# Shaping a minibinder for an archaeal L-threonylcarbamoyladenylate synthase

The target is L-threonylcarbamoyladenylate synthase from Archaea, an enzyme that makes the precursor of a conserved tRNA modification.

Target sequence: MKEPLILGCTAEAIKKAAEIIGGGGLVVYPTDTLYGLGCSALDEGAIKRLYAVKRRDLSKPVSIAVCDLRMLRRYTSFDEKAMQVLERFLPGPVTIILQKKGLPDLLTGGGRTIGIRIPENRAALRLIMNAGVPVVSTSANVSGREPPETPEEVLEQIPGVDLILDAGRLEGPPSTVIDLTTEKPRILREGRKPSWEIAVVLEEIYGGFEKRG

The starting binder, 66 residues long: QKSKFRGYGFSFKELKLFVKLNKKLKKYYKENGSADGFFEELEKKYKNPRLIRALREYFEEYKRKQ

Predicted starting complex, target first:
Amino acid sequence: MKEPLILGCTAEAIKKAAEIIGGGGLVVYPTDTLYGLGCSALDEGAIKRLYAVKRRDLSKPVSIAVCDLRMLRRYTSFDEKAMQVLERFLPGPVTIILQKKGLPDLLTGGGRTIGIRIPENRAALRLIMNAGVPVVSTSANVSGREPPETPEEVLEQIPGVDLILDAGRLEGPPSTVIDLTTEKPRILREGRKPSWEIAVVLEEIYGGFEKRG
Amino acid sequence: QKSKFRGYGFSFKELKLFVKLNKKLKKYYKENGSADGFFEELEKKYKNPRLIRALREYFEEYKRKQ
């Protein structure tokens, strides 16, 4: 088994990571939460390989990361109220569920919705900008195991990746998840962004929020 | 330690209450120039120190932003 490259987050390393993404490879990259495991969200072969190294059930969706609202608009559908929420929280440690547009069904187990984030992390944003495509964003652990916090822990769990961008120790909690695809929004997961801060904003924009599922 | 997250574990009911209280707090502050009386009454009425602490922290951030 060939070991991955482990590089610090220099401009040269980020450019190399983007080339690997473009060639169908797997990259572990830092975010404003935990380490993410990524590949091109438009490359089904890469997506299948990503699921394999995670030992993740293909029916379980993954999220994507984009570098700005322009790229977000290309791959999702949403209304003006949702746009106000996006502008309030992105970039940041929040994943927003929106209607999927122009993305493979494989990403979402055939579902119509997608989790999307704009990470508040320079290396992640530069990686996505250089790759020029949405990048899969999922935690860098084997399914069912604790998310790794360091490149060493990543390598121990998922040695089958092509490159790890080393940003030292990254701690949880993970991103907060909000669903904006229903008539009233829902807070699906409490993470780094406090749920009460989300609730205040959803009240302002939507007049309320619903109990999740 | 992963527990640096301020908002962990608020129930749906607690989030609804937080939102209502935040609206009342902002109105009270606008009308009185101070939130002290609001928090004094709130502590008498509710036995939920986590929620009150979160509301106070959010309000202090709100004030700094003004």

The site spans a target helix bearing Ser195, Trp196, Glu197, Ala199, Val200 and Glu203, the neighboring stretch from Phe209 to Lys211, and loops around Glu146, Pro173 and Glu190. The binder meets it with an N-terminal loop and helices 1 and 3. All structures and binding outcomes described here come from computation, not measurement.

Each trial changes the best design so far. Changes are always in the binder, and residues numbered above 66 always belong to the target.

## Trial 1

Lys16Glu + Gly37Ala + Lys47Gly ranks lower than the starting design and is dropped. In helix 1, Lys16 lies against target Phe209 and hydrogen-bonds to its backbone, whereas glutamate only grazes it. Binder Lys2 also loses its salt bridge to target Glu146.

Positions 37 and 47 make no lasting contact with the target before or after, but exchanges involving glycine alter backbone flexibility, so any of these changes could be responsible.

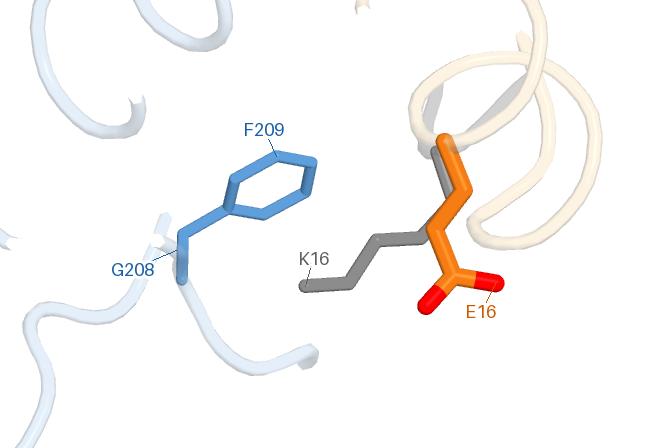
Lys16Glu beside target Gly208 and Phe209, with the old side chain in gray, the new one in orange and target residues in blue. Dashes in these pictures mark polar contacts in a single prediction; some don't hold up in repeat predictions, and the text doesn't count them.

## Trial 2

Gly7Lys + Phe18Ala is predicted to be severely damaging and is not kept. Phe18, in helix 1, covers target Trp196 and Val200, while Gly7 in the loop just brushes Glu190. The variant cannot be placed reliably on the target, so its contacts are unknown. Removing the aromatic ring plausibly leaves a gap over a hydrophobic patch, though lysine could also disturb the loop.

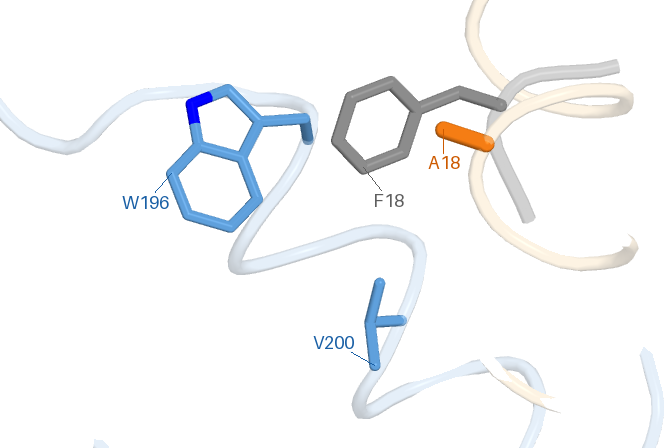
Phe18Ala with target Trp196 and Val200.

## Trial 3

Val19His + Lys23Tyr ranks far lower, and the starting design stands. In helix 1, Val19 nestles among target Ala199, Val200 and Glu203, and Lys23 forms a salt bridge with Glu203. No dependable binding arrangement emerges for the variant. Histidine may be too large and polar for the space valine fills, and tyrosine lacks the charge to replace the salt bridge.

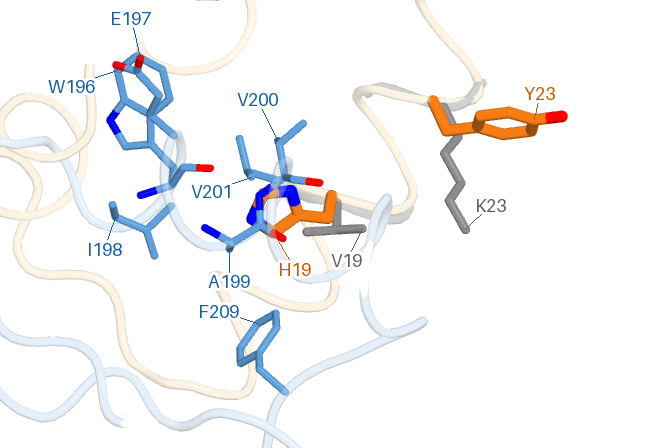
Val19His + Lys23Tyr, laid onto the earlier design's pose, near target Trp196, Ala199, Val200 and Phe209.

## Trial 4

Asn22Glu + Ala54Ile is predicted to diminish binding and is set aside. Asn22, in helix 1, scarcely reaches target Val200, while Ala54, in helix 3, rests on Trp196. The variant's position on the target is uncertain. Isoleucine might crowd the tryptophan, or glutamate might be unwelcome beside a helix that already carries Glu197 and Glu203.

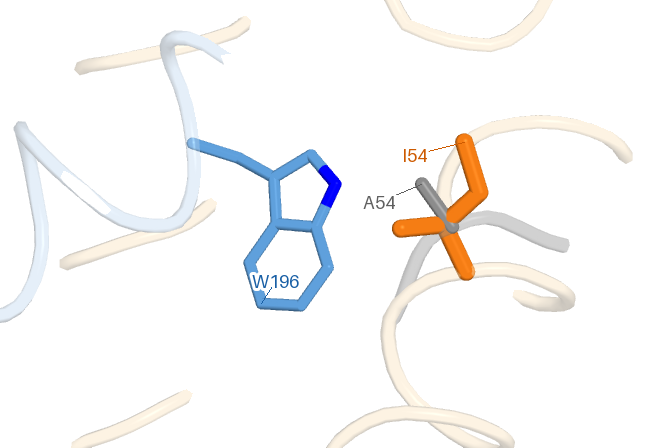
Ala54Ile next to target Trp196.

## Trial 5

With Leu15Lys + Lys16Ile + Ala54Glu, the design ranks much lower, so nothing carries forward. Leu15, in helix 1, is surrounded by target Ser195, Trp196, Ala199 and Phe209. Although the variant has no trustworthy placement, a likely problem is that charges replace nonpolar side chains beside Trp196, and burying an unpaired charge is costly. Isoleucine's side chain also cannot hydrogen-bond to the Phe209 backbone.

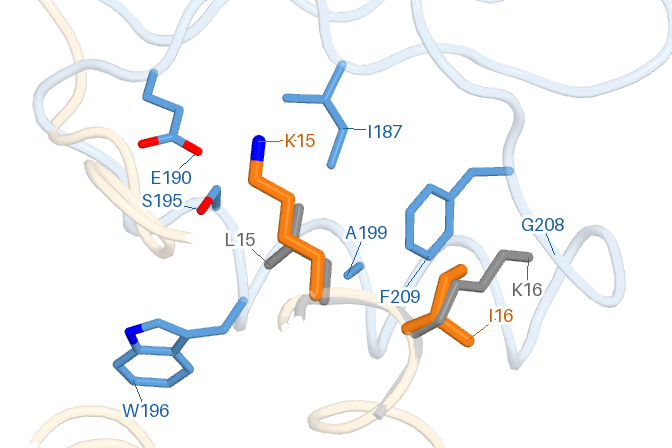
Leu15Lys + Lys16Ile, superimposed on the earlier design's pose, with target Ser195, Trp196, Ala199 and Phe209.

## Trial 6

Phe5Tyr + Gly7Met + Tyr8Lys + Phe18Trp is predicted to diminish binding sharply and is discarded. In the starting loop, Phe5 leans on target Pro173, and Gly7 and Tyr8 skim Glu190. The changed binder finds no convincing position. Tryptophan may overfill the space Phe18 occupies against target Trp196 and Val200, but its effect cannot be separated from that of the rebuilt loop.

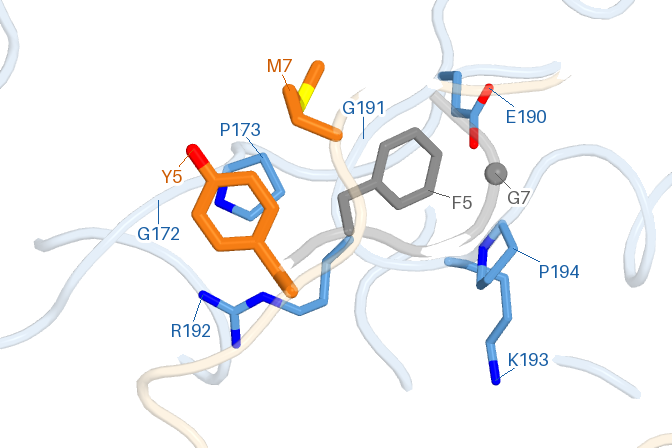
Phe5Tyr + Gly7Met near target Gly172, Pro173, Glu190 and Gly191.

## Trial 7

Leu15Ile + Lys16Phe is predicted to be highly damaging, leaving the starting design in place. Both original residues touch target Phe209; where their replacements would sit is unclear. Isoleucine matches leucine in size but branches nearer the backbone, so it may fit the same space poorly. Phenylalanine adds bulk at position 16 and removes a hydrogen-bond donor, which could also contribute.

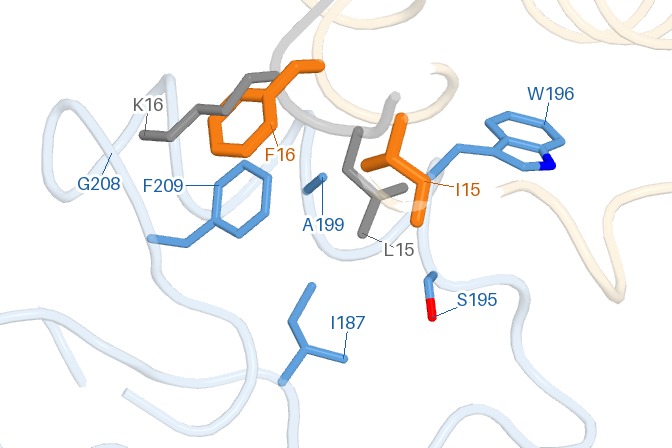
Leu15Ile + Lys16Phe among target Ile187, Trp196, Ala199 and Phe209.

## Trial 8

Phe12Gln + Gly37Ala ranks higher and becomes the best design so far. Phe12, early in helix 1, lies across target Phe209, Glu210 and Lys211. Glutamine stays against Glu210 and hydrogen-bonds to the Lys211 backbone. Binder Phe10 gains a backbone hydrogen bond to Lys211, and Leu15 now touches that residue too, although Lys23 loses its hold on Glu203.

An amide probably suits this strand because it can pair with exposed backbone groups. Ala37 remains outside the interface, but may help by stabilizing helix 2.

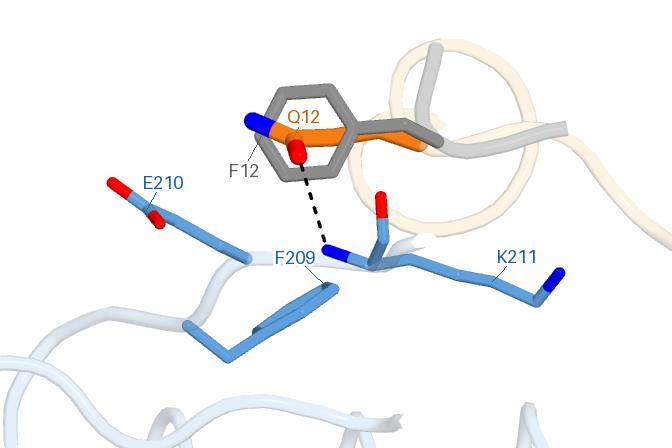
Phe12Gln alongside target Phe209, Glu210 and Lys211.

## Trial 9

Arg6Ser + Gly9Val + Asn22Tyr is predicted to boost binding, and all three changes are kept. Tyr22 settles against target Val200, which asparagine hardly reached. Binder Val19 adds a contact with Phe209, and Lys23 recovers its salt bridge to Glu203.

In the loop, Ser6 gives up arginine's faint contacts with target Pro173 and Glu190, and Val9 loses glycine's backbone hydrogen bond to Glu190. Fuller coverage of the target helix may outweigh these losses.

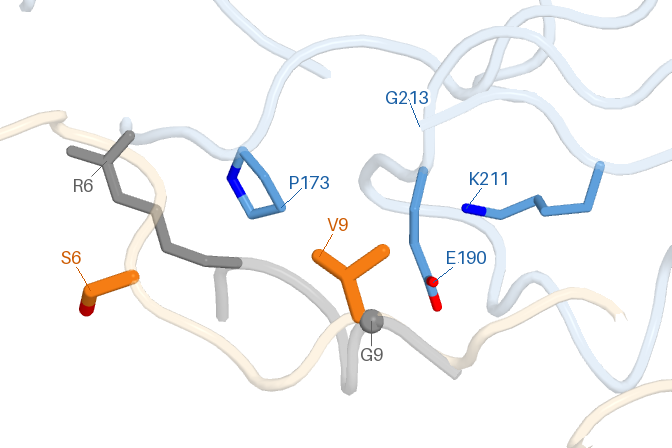
Gly9Val + Arg6Ser with target Pro173, Glu190, Lys211 and Gly213.

## Trial 10

Val19Ile + Tyr58Arg ranks far lower than the trial 9 design and is rejected. Tyr58, in helix 3, spans target Trp196, Glu197 and Val200, whereas arginine retains only Trp196. Ile19 keeps valine's other partners but also loses Val200. Meanwhile, the hydrogen bond to the Phe209 backbone passes from binder Lys16 to Gln12. Both changed positions let go of Val200, which suggests that covering it matters.

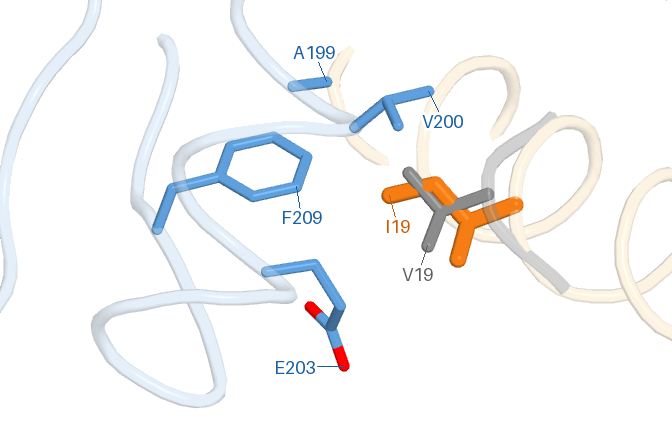
Val19Ile amid target Ala199, Val200, Glu203 and Phe209.

## Trial 11

Leu42Ala + Asn48His + Tyr58Leu + Glu61Lys is predicted to be advantageous and is carried forward. In helix 3, Glu61 sits close to the likewise negative target Glu197; lysine turns that repulsion into a salt bridge. Leu58 gives up Glu197 but still covers Trp196 and Val200, so an aromatic ring seems unnecessary here. Binder Phe5 also gains contact with Gly191.

Positions 42 and 48 have no stable target partners. The charge reversal is an attractive explanation, but it is not tested alone.

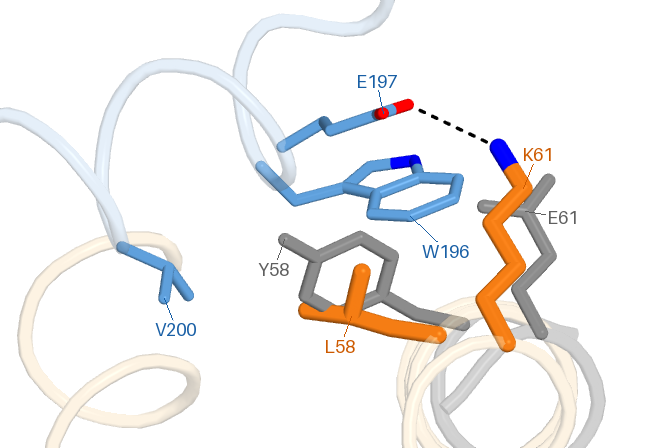
Tyr58Leu + Glu61Lys with target Trp196, Glu197 and Val200.

## Trial 12

Ser3Gln + Phe18Leu + Glu57Ile ranks lower, so the trial 11 design remains the best so far. Ser3, in the loop, touches target Pro147, and glutamine does not. Leu18 holds Trp196 but loses Val200, while position 57 in helix 3 meets Trp196 with either side chain.

Binder Lys23 gains packing against Glu203, but Phe5 slips from Glu190 and Gly191, and Gln12 from Glu210. Either the looser loop or thinner cover on Val200 could explain the decline.

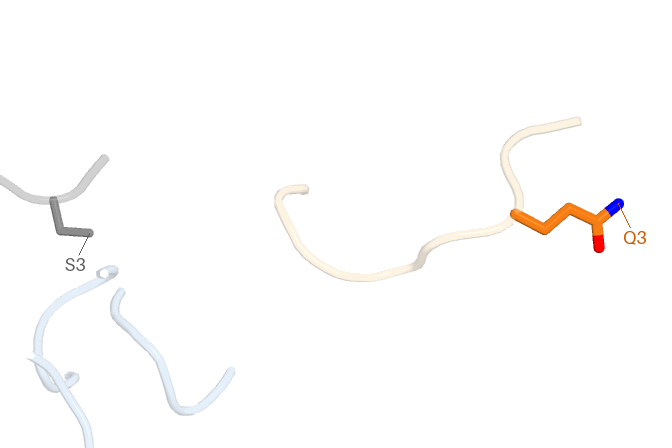
Ser3Gln, with the old binder laid onto the new pose and no target residue close enough to draw.

## Trial 13

Lys16Glu + Arg50Glu ranks higher, and both changes are adopted. Glu16 loses lysine's hydrogen bond and most of its contact with target Phe209, but binder Gln12 now bonds to that backbone. Val9 loses packing against Glu190, and position 50, in helix 3, has no persistent target contact either way.

The contacts do not readily explain the gain. Lys16Glu also appears in the lower-ranked trial 1, with different companions and before Gln12 is present, so that result cannot be pinned on the glutamate alone.

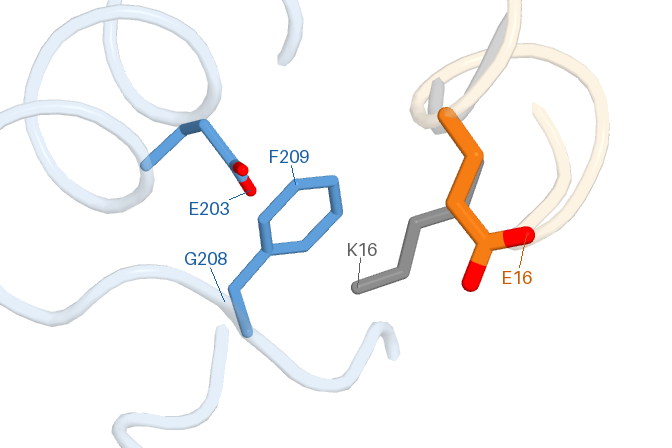
Lys16Glu near target Glu203, Gly208 and Phe209.

## Trial 14

Ser11Glu + Glu16Phe + Ala54Asp + Lys61Asp is predicted to be very damaging and is not retained. Asp54 makes only glancing contact with target Trp196, where alanine fitted closely, and Asp61 forfeits the salt bridge to Glu197. Glu11 loses serine's light touch on Lys211, while Phe16 gains contact with Phe209.

The binder loop also shifts: Ser3 leaves Pro147, Phe5 trades Pro173 and Glu190 for Trp196, and Val9 returns to Glu190. Acidic side chains facing a hydrophobic, acidic helix are a likely cause of the drop.

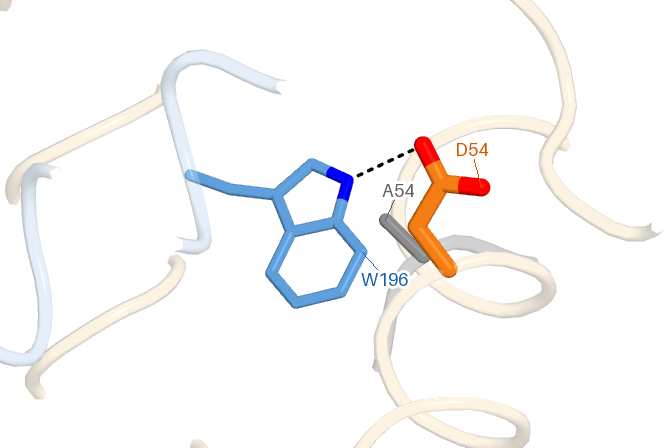
Ala54Asp beside target Trp196.

## Trial 15

Leu15Met + Lys23Met is predicted to diminish binding greatly and is dropped. Met15 touches the same target residues as leucine, whereas Met23 loses the salt bridge to Glu203 and merely brushes Val200. Binder Ser3 leaves Pro147 and Phe5 leaves Glu190 and Gly191, though Val9 regains Glu190.

The salt bridge may not be the whole story, since trial 8 ranks higher despite losing it. Methionine's flexibility at position 15 and the loosened loop may also count.

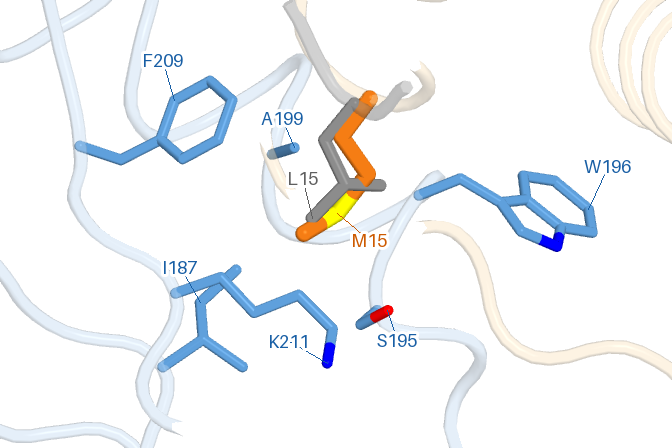
Leu15Met among target Ser195, Trp196, Ala199, Phe209 and Lys211.

## The resulting design and what the target favors

The overall best is the trial 13 design, which combines the changes from trials 8, 9, 11 and 13. It ranks far higher than the start, and its interface is predicted with confidence.

Final sequence: QKSKFSGYVFSQKELELFVKLYKKLKKYYKENGSADAFFEEAEKKYKHPELIRALRELFEKYKRKQ

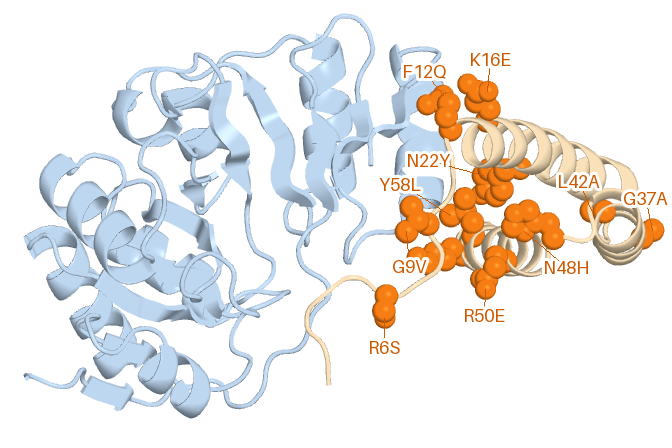
The final complex, with the target in pale blue, the binder in pale orange and side chains that differ from the start as orange spheres.

The predictions favor close nonpolar coverage of target Trp196, Ala199, Val200 and Phe209. The binder supplies it with aromatic Phe10, Phe18 and Tyr22, aliphatic Leu15, Val19 and Leu58, and a small Ala54. Around this core, they favor lysines at 23 and 61 opposite target Glu203 and Glu197, and a hydrogen-bonding Gln12 along the backbone of Phe209 and Lys211. Binder Ser3, Lys4 and Phe5 tie the loop to target Pro147, Glu146 and Pro173, respectively.

The predictions argue against uncovering target Val200, putting charge at binder position 15, enlarging Ala54, or facing target Glu197 with an acid. Even conservative replacements at binder positions 15, 18 and 19 appear only in lower-ranked designs. Because every trial combines changes, these preferences are inferences, but they suggest that the core needs side chains matched in shape as well as hydrophobicity.